# Interface changes in a nanobody directed at a nucleotidyl transferase domain

The target is a polymerase nucleotidyl transferase domain-containing protein from Cyanophyceae.

Target sequence: MLNQPISTVLTQVQQKLKQLYGEQLEKLILYGSQARGTAQPDSDIDILIVLKDVFNYSQESEKISQLIADLCLEYNVLISCAFANSEQLENYDSGFFGNVRKDGLVI

Starting nanobody, numbered sequentially along the chain: ELQLVESGGGLVQAGGSLTVSCAASGFIFSRYIMGWSRQAPGKERELVAAISIDGTGTYADTVKGRFTISRDNAKNTLYLQMNSLKPEDTAMYYCAKILGGPGESPKYWGQGTQVTVSG

Computed backbone of the complex, before any changes:
Amino acid sequence: MLNQPISTVLTQVQQKLKQLYGEQLEKLILYGSQARGTAQPDSDIDILIVLKDVFNYSQESEKISQLIADLCLEYNVLISCAFANSEQLENYDSGFFGNVRKDGLVI
Amino acid sequence: ELQLVESGGGLVQAGGSLTVSCAASGFIFSRYIMGWSRQAPGKERELVAAISIDGTGTYADTVKGRFTISRDNAKNTLYLQMNSLKPEDTAMYYCAKILGGPGESPKYWGQGTQVTVSG
């Protein structure tokens, strides 16, 4: 699988996650090397799933497991998902969230 | 500390079968989507199969119907059963941790195990 444009993958991720989460989905943020423009051909796609309310990380990971596996296979990419709520994204002073606020692209 | 160790590769005749396995350590294996990718000389790495947290396998069209991915969470081991092998399946096979937890990189490749299909 060659020459897959990242925008096609991101559109599919966005559509599937909006269908899955509906009103609970606050936003999706692309971060990491893809967002910085430093990605290599084999770089994974890093997505932060921002939910409106408190969540259980293990439960949310299980909920998205099959759709992420399907997309990874369909597009020959590795898709990394992390979760946060709006409070964590806006207010937590950590290296991870600092980098996301600096370099992240809302999709 | 995190380790993925592939094994079970070898030389096999076209039409034959082979199972490769991946021993995982240093993380909670049952929490992650796992996958198999392969890379032939001069080609880009291709993800051929992925297995969800609940054990459901998904396959690239090039291997669907011939390959079966499975996992044993009690043994922290990932498997790929390869049937009806073709010369174009010749590659180094790598296992990968696909979905990450909080702040974790989802991708990690082991050293790989070589599968060579002759004839």
């Amino acid at each position: 699988m060659l020459n897959q444009p990242i925008s096609t993958v991101l559109t599919q991720v966005q559509q599937k996650l909006k269908q899955l989460y509906g009103e609970q989905l606050e936003k999706l943020i692309l971060y990491g090397s893809q967002a910085r423009g430093t990605a290599q051909p084999d770089s994974d796609i890093d997505i932060l799933i921002v939910l409106k309310d408190v969540f259980n990380y293990s439960q949310e990971s299980e909920k998205i497991s099959q759709l992420i596996a399907d997309l990874c296979l369909e597009y020959n990419v590795l898709i990394s998902c992390a979760f946060a709520n709006s409070e964590q994204l806006e207010n937590y002073d950590s290296g991870f969230f600092g980098n996301v606020r600096k370099d992240g692209l809302v999709i | 500390e995190l380790q993925l160790v592939e094994s079970g590769g070898g030389l096999v005749q076209a039409g034959g079968s082979l199972t490769v396995s991946c021993a995982a350590s240093g993380f909670i294996f049952s929490r992650y989507i796992m996958g198999w990718s392969r890379q032939a000389p001069g080609k880009e790495r291709e993800l051929v199969a992925a297995i969800s947290i609940d054990g459901t396998g998904t396959y690239a069209d090039t291997v669907k119907g011939r390959f079966t991915i499975s996992r044993d969470n009690a043994k922290n081991t990932l498997y790929l059963q390869m049937n009806s092998l073709k010369p174009e399946d010749t590659a180094m096979y790598y296992c990968a941790k696909i979905l990450g937890g909080p702040g974790e990189s989802p991708k990690y490749w082991g050293q790989g195990t070589q599968v060579t299909v002759s004839g």

All structures and binding effects described here are computed rather than measured.

## The CDR loops against the target helix

Round 1 puts histidine in place of binder Ile33 and Ser52, and glutamate in place of Ile98. The original residues touch target Ser65 and Ile68, Ser65 and Gln66, and Leu78, respectively. Were the binder to take on these changes, the predicted result would be a large loss of binding. No reliable pose emerges, possibly because polar groups replace two hydrophobic contacts.

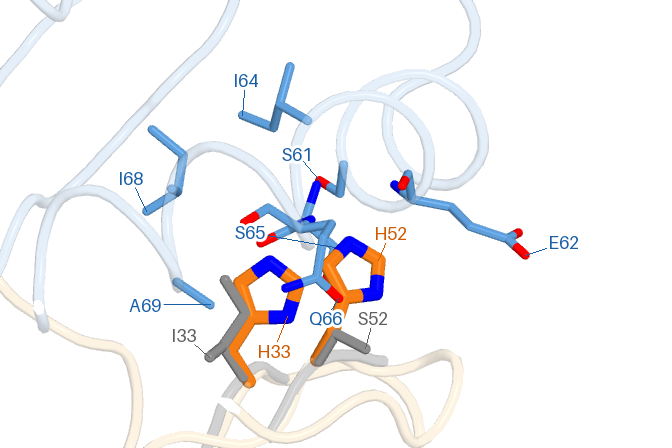
Histidines 33 and 52, overlaid on the earlier pose near target Ser65, Gln66 and Ile68, with old side chains gray, new ones orange and target residues blue. Here and below, any dashes link polar atoms that lie close in one sampled model; only those that persist from model to model count as bonds in the text.

Round 2 tries arginine in place of binder Ser52, beside target Ser65 and Gln66, and alanine in place of Gly101, whose backbone bonds to target Tyr57. In this variant, predicted recognition is far poorer. The binder cannot be placed confidently, so contacts offer no explanation.

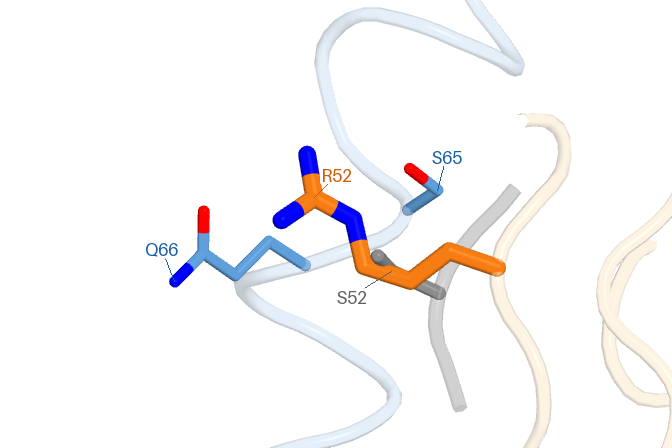
Arginine in place of Ser52, with target Ser65 and Gln66.

Round 3 pairs the same arginine with serine in place of binder Arg31, which grazes target Ser58. The variant is predicted to lose much of its affinity. Its pose is again uncertain. Suspicion falls on the shared arginine, which may be too long to lie against the helix.

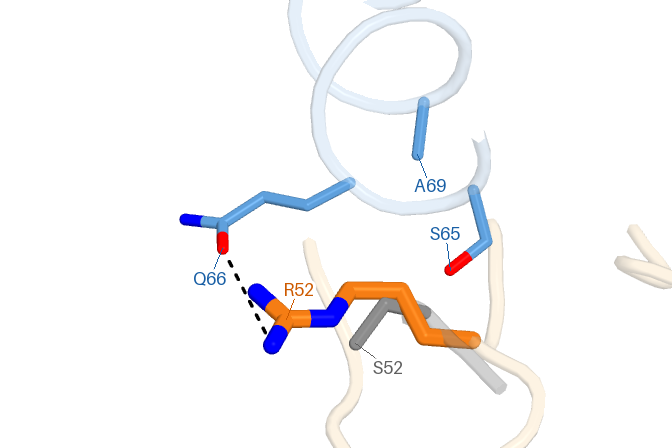
Arginine in place of Ser52, with target Ser65, Gln66 and Ala69.

## CDR3, the target strand and flanking contacts

Round 4 introduces tryptophan in place of binder Leu99, which rests on target Ser61 and Cys81, and valine in place of Gly100, which skims target Tyr57 and Cys81. Predicted affinity turns out higher, and this variant replaces the starting design as the template for further changes.

Binder Trp99 and Gly101 now form backbone-to-backbone hydrogen bonds with target Cys81. Val100 packs against target Ser61 and Ile64 and bonds to Ser61 through its backbone, while binder Ile98 reaches target Cys72. Valine favors extended backbones and may help the loop pair with the strand, although neither change is tested alone.

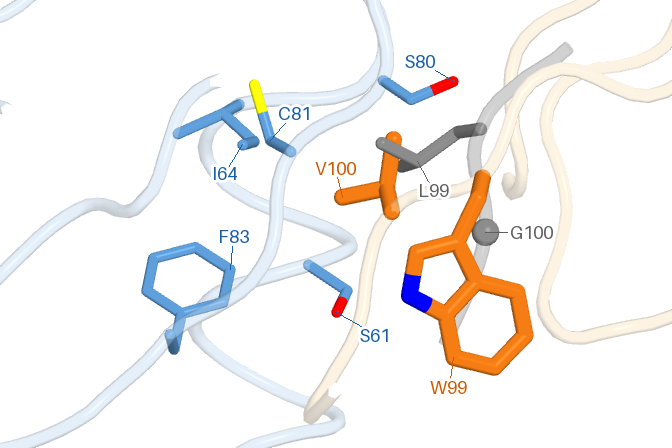
Tryptophan 99 and valine 100, with target Ser61, Ile64 and Cys81.

Round 5 places phenylalanine, valine and arginine in place of binder Gly101, Glu104 and Lys107. The glycine bonds to target Cys81, the glutamate brushes target Tyr31 and Phe96, and the lysine touches target Leu78 and forms a salt bridge with Asp44. For predicted binding, the combination is very harmful. Phe101 lies on target Tyr57 without the strand bond, Val104 has no stable partner, and Arg107 reaches target Asp42 but loses the salt bridge. New packing apparently cannot replace those polar links.

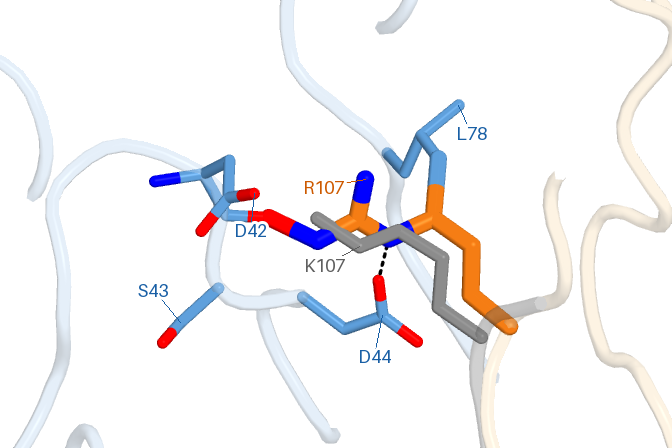
Arginine in place of Lys107, with target Asp42, Asp44 and Leu78.

Round 6 tests glutamine, arginine and methionine in place of binder Ser52, Ile98 and Val100. These contact target Ser65 and Gln66, Cys72 and Leu78, and Ser61 and Ile64, respectively. Were the binder to adopt them, a large loss of binding would be expected. No dependable pose results. Placing a charge against the hydrophobic patch at target Leu78 is one plausible cost.

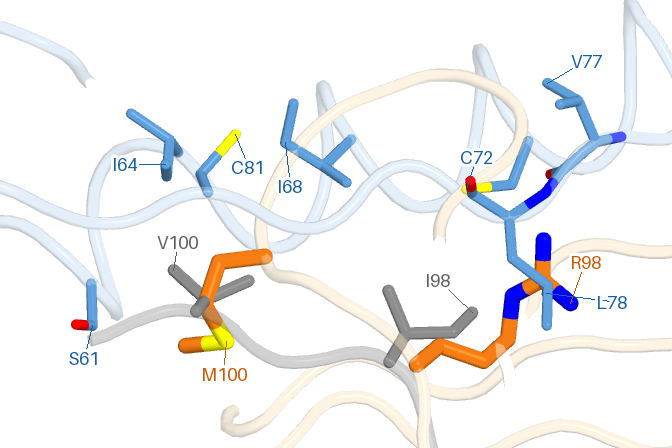
Methionine 100 and arginine 98, overlaid on the earlier pose near target Ile64, Cys72 and Leu78.

Round 7 puts histidine in place of both binder Val100, which meets target Ser61 and Ile64, and Lys107, the partner of target Asp44. Modelled recognition in this variant is poorer. His100 bonds instead to target Asp46 and Ser80, and His107 makes a hydrogen bond to target Asp44 but no salt bridge. Binder Trp99 loses its strand bond, suggesting that the loop shifts out of alignment.

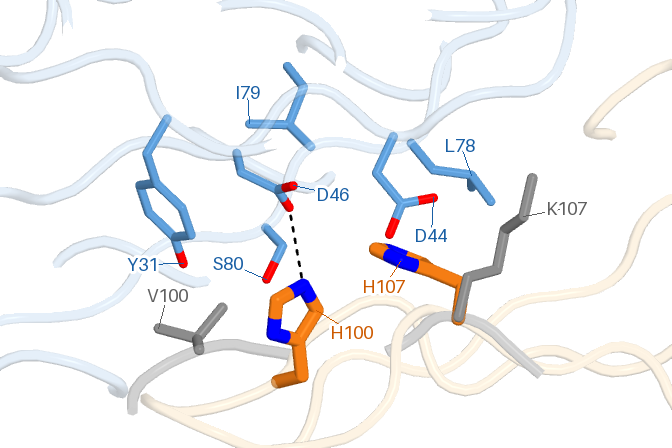
Histidines 100 and 107 near target Asp44, Asp46 and Ser80, with the old binder overlaid on the new pose.

Round 8 uses aspartate, asparagine and methionine in place of binder Ser52, Thr58 and Ile98. The threonine hydrogen-bonds to target Gln66 and Asp70, while the serine adjoins target Ser65 and the isoleucine covers Cys72 and Leu78. This variant suffers a steep fall in computed affinity. Its placement is unresolved, leaving the cause open.

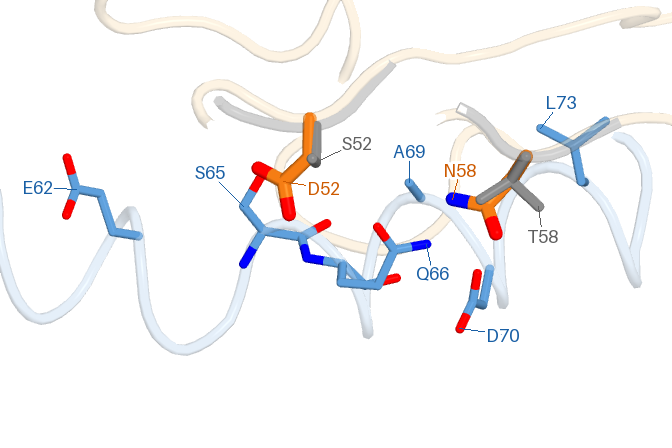
Asparagine 58 and aspartate 52, overlaid on the earlier pose near target Ser65, Gln66 and Asp70.

## The CDR3 tip and the helix-facing loops

Round 9 has glycine in place of binder Ile33, which sits on target Ser65 and Ile68, and phenylalanine in place of Gly103, loosely adjacent to target Tyr31, Ala82 and Phe96. Predicted affinity turns out far lower. Phe103 finds target Phe96 and Phe97, but Gly33 hardly reaches the helix, and binder Leu47 and Ile98 both leave target Leu78. The lost hydrophobic packing probably outweighs the aromatic gain.

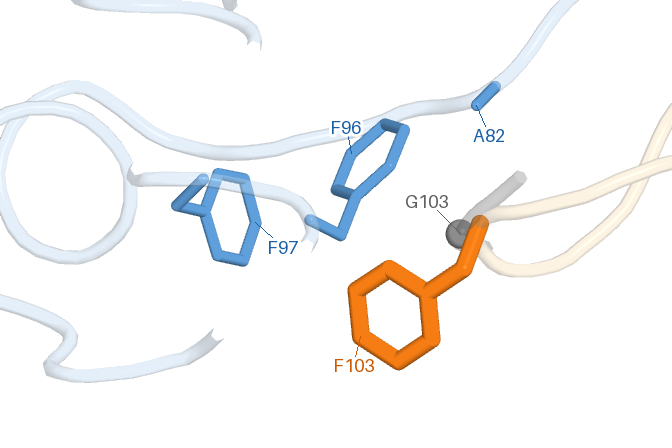
Phenylalanine in place of Gly103, with target Ala82, Phe96 and Phe97.

Round 10 sets tryptophan in place of binder Tyr59, which grazes target Leu73, and asparagine in place of Trp99, bonded to target Cys81. For predicted binding, the pair is essentially inconsequential, and the template stays. Trp59 remains peripheral and Asn99 keeps the strand bond, suggesting that position 99 works mainly through its backbone.

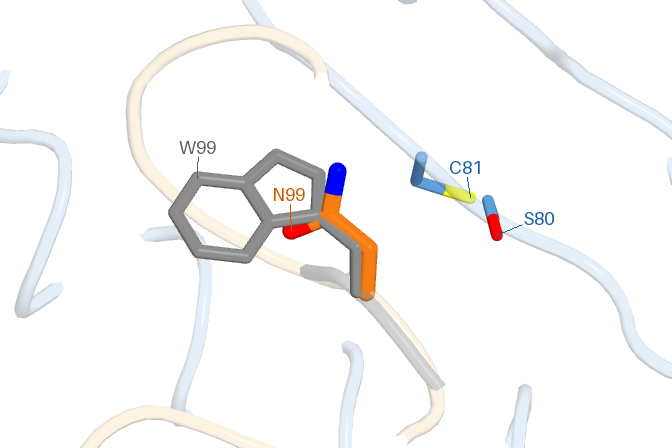
Asparagine in place of Trp99, with target Ser80 and Cys81.

Round 11 combines asparagine in place of binder Trp99 with proline in place of both Thr56, which touches target Gln66, and Gly103, which skims target Ala82 and Phe96. Were the binder to take on all three, the predicted result would be a large improvement in binding. This variant becomes the template.

Pro103 packs against target Ala82 and Phe96, Asn99 retains the bond to target Cys81, and Pro56 only brushes target Gln66. The gain comes despite binder Asp54 approaching the like-charged target Glu62. Pro103 may both fill space and stiffen the loop, but its share cannot be separated from that of the other changes.

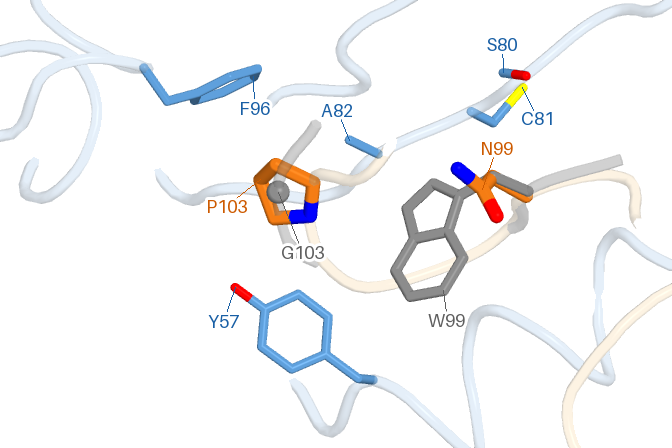
Proline 103 and asparagine 99, with target Cys81, Ala82 and Phe96.

Round 12 tries asparagine in place of binder Ser52, now hydrogen-bonded to target Gln66, and glycine in place of Pro103, which covers target Ala82 and Phe96. Predicted recognition is much poorer in this variant. No trustworthy pose is found; crowding at the helix and a looser tip could both contribute.

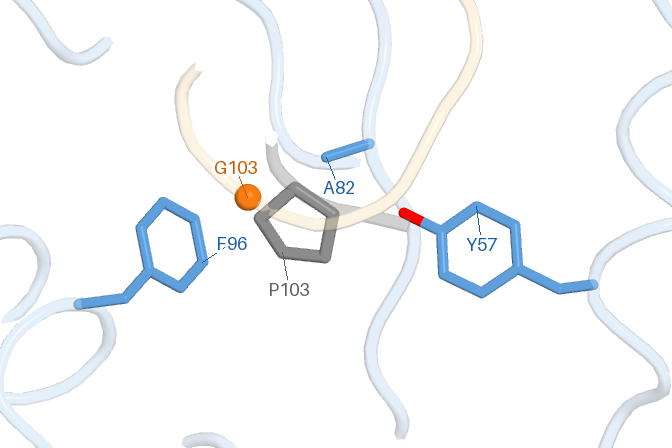
Glycine in place of Pro103, with target Tyr57, Ala82 and Phe96.

Round 13 puts proline, phenylalanine and glycine in place of binder Asn99, Val100 and Pro103, whose partners include target Cys81, Ile64 and Phe96, respectively. The variant loses considerable predicted affinity. Pro99 keeps the strand bond, Phe100 still meets target Ile64, and Gly103 bonds to target Tyr31. However, binder Gly101 loses its backbone bond to target Phe83 and Pro102 leaves target Tyr57, so the loop appears less well seated.

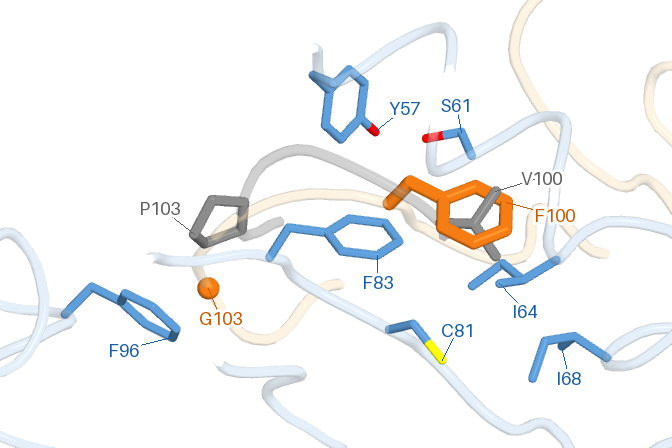
Phenylalanine 100 and glycine 103, with target Ile64, Cys81, Phe83 and Phe96.

## Packing across the helix and strand

Round 14 tests tyrosine in place of binder Ile53, which lies on target Ser61, Glu62 and Ser65, and leucine in place of Ile98, on target Cys72 and Leu78. Computed affinity turns out much lower. The pose is uncertain, though an aromatic ring may fit the helix surface poorly.

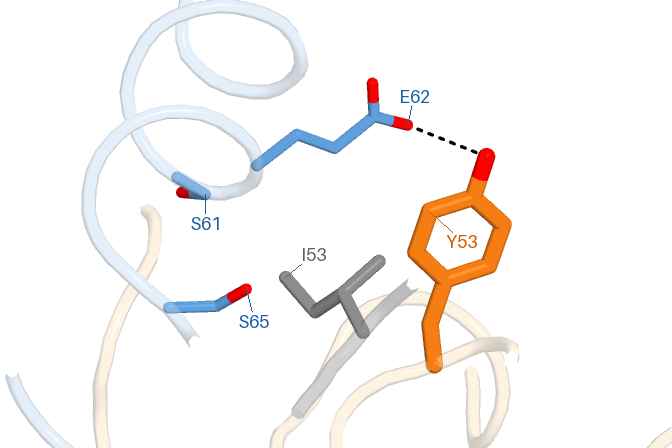
Tyrosine in place of Ile53, with target Ser61, Glu62 and Ser65.

Round 15 introduces phenylalanine, threonine and isoleucine in place of binder Ile33, Gly55 and Val100. Ile33 contacts target Ser65, Ile68 and Ala69, Gly55 grazes target Gln66, and Val100 meets target Ser61 and Ile64. For modelled binding, the set is severely harmful. No convincing complex forms. Each change adds bulk, which may overfill the interface.

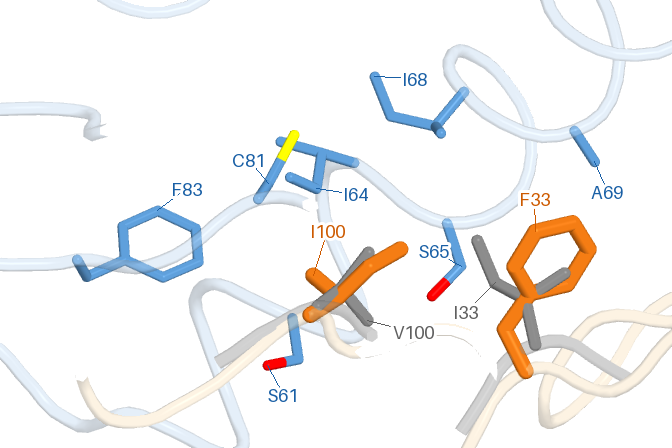
Isoleucine 100 and phenylalanine 33, with target Ser61, Ile64, Ser65 and Ile68.

Round 16 has glycine, alanine and arginine in place of binder Ala50, Pro56 and Gly101. The first two lightly touch the target helix, while Gly101 pairs with the backbone of target Cys81 and Phe83. Were the binder to accept these changes, a large loss of binding would be expected. The pose is unreliable, but the paired loop may leave no room for arginine.

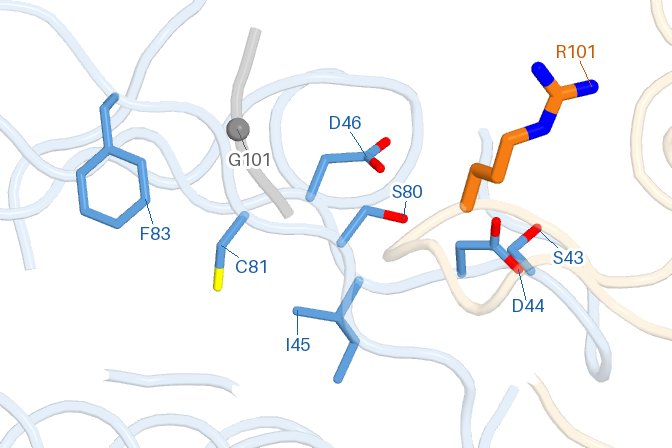
Arginine in place of Gly101, overlaid on the earlier pose near target Asp46, Cys81 and Phe83.

Round 17 uses leucine, alanine and glycine in place of binder Ile98, Gly101 and Pro103. These engage target Cys72 and Leu78, Cys81 and Phe83, and Ala82 and Phe96, respectively. In this variant, predicted recognition is far poorer. Leu98 keeps only target Leu78, Ala101 moves onto target Tyr57, and Gly103 scarcely reaches target Phe96. Binder positions 99 and 101 both lose their strand bonds, hinting that even a methyl group at 101 disturbs the pairing.

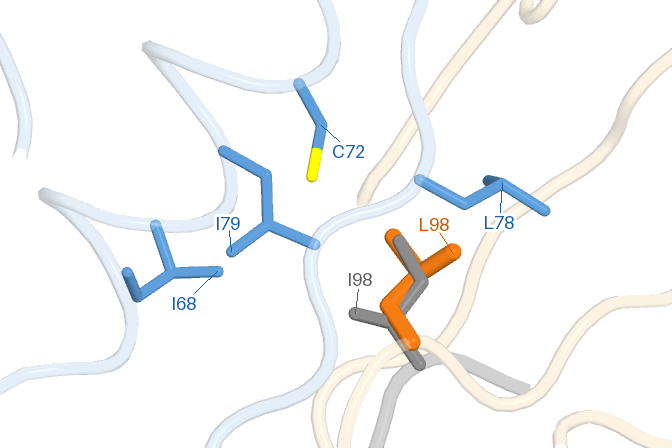
Leucine in place of Ile98, with target Ile68, Cys72 and Leu78.

## The whole interface

The best design comes from round 11 and differs from the start by Pro56, Asn99, Val100 and Pro103. Its predicted binding is far better, and its interface is modelled with confidence.

Final sequence: ELQLVESGGGLVQAGGSLTVSCAASGFIFSRYIMGWSRQAPGKERELVAAISIDGPGTYADTVKGRFTISRDNAKNTLYLQMNSLKPEDTAMYYCAKINVGPPESPKYWGQGTQVTVSG

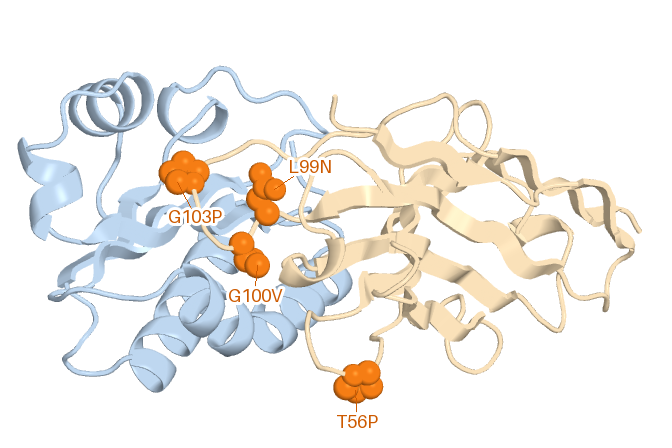
The final complex, with the target pale blue, the binder pale orange and changed side chains as orange spheres.

The predictions favor a CDR3 that pairs its backbone with target Cys81 and Phe83. In the binder, that means glycine at 101, a compact valine at 100 against target Ser61 and Ile64, and proline at 103 against target Ala82 and Phe96. Position 99 accepts either tryptophan or asparagine.

They also favor aliphatic side chains at binder Ile33, Leu47, Ile53 and Ile98, covering the helix and target Leu78, and small hydroxyl side chains at binder Ser52 and Thr58, bonding to target Gln66 and Asp70. They disfavor larger residues at binder positions 52 and 100, any side chain at 101, charge at 98 and a return to glycine at 103. Because the changes always come in combination, these preferences for individual positions remain inferences.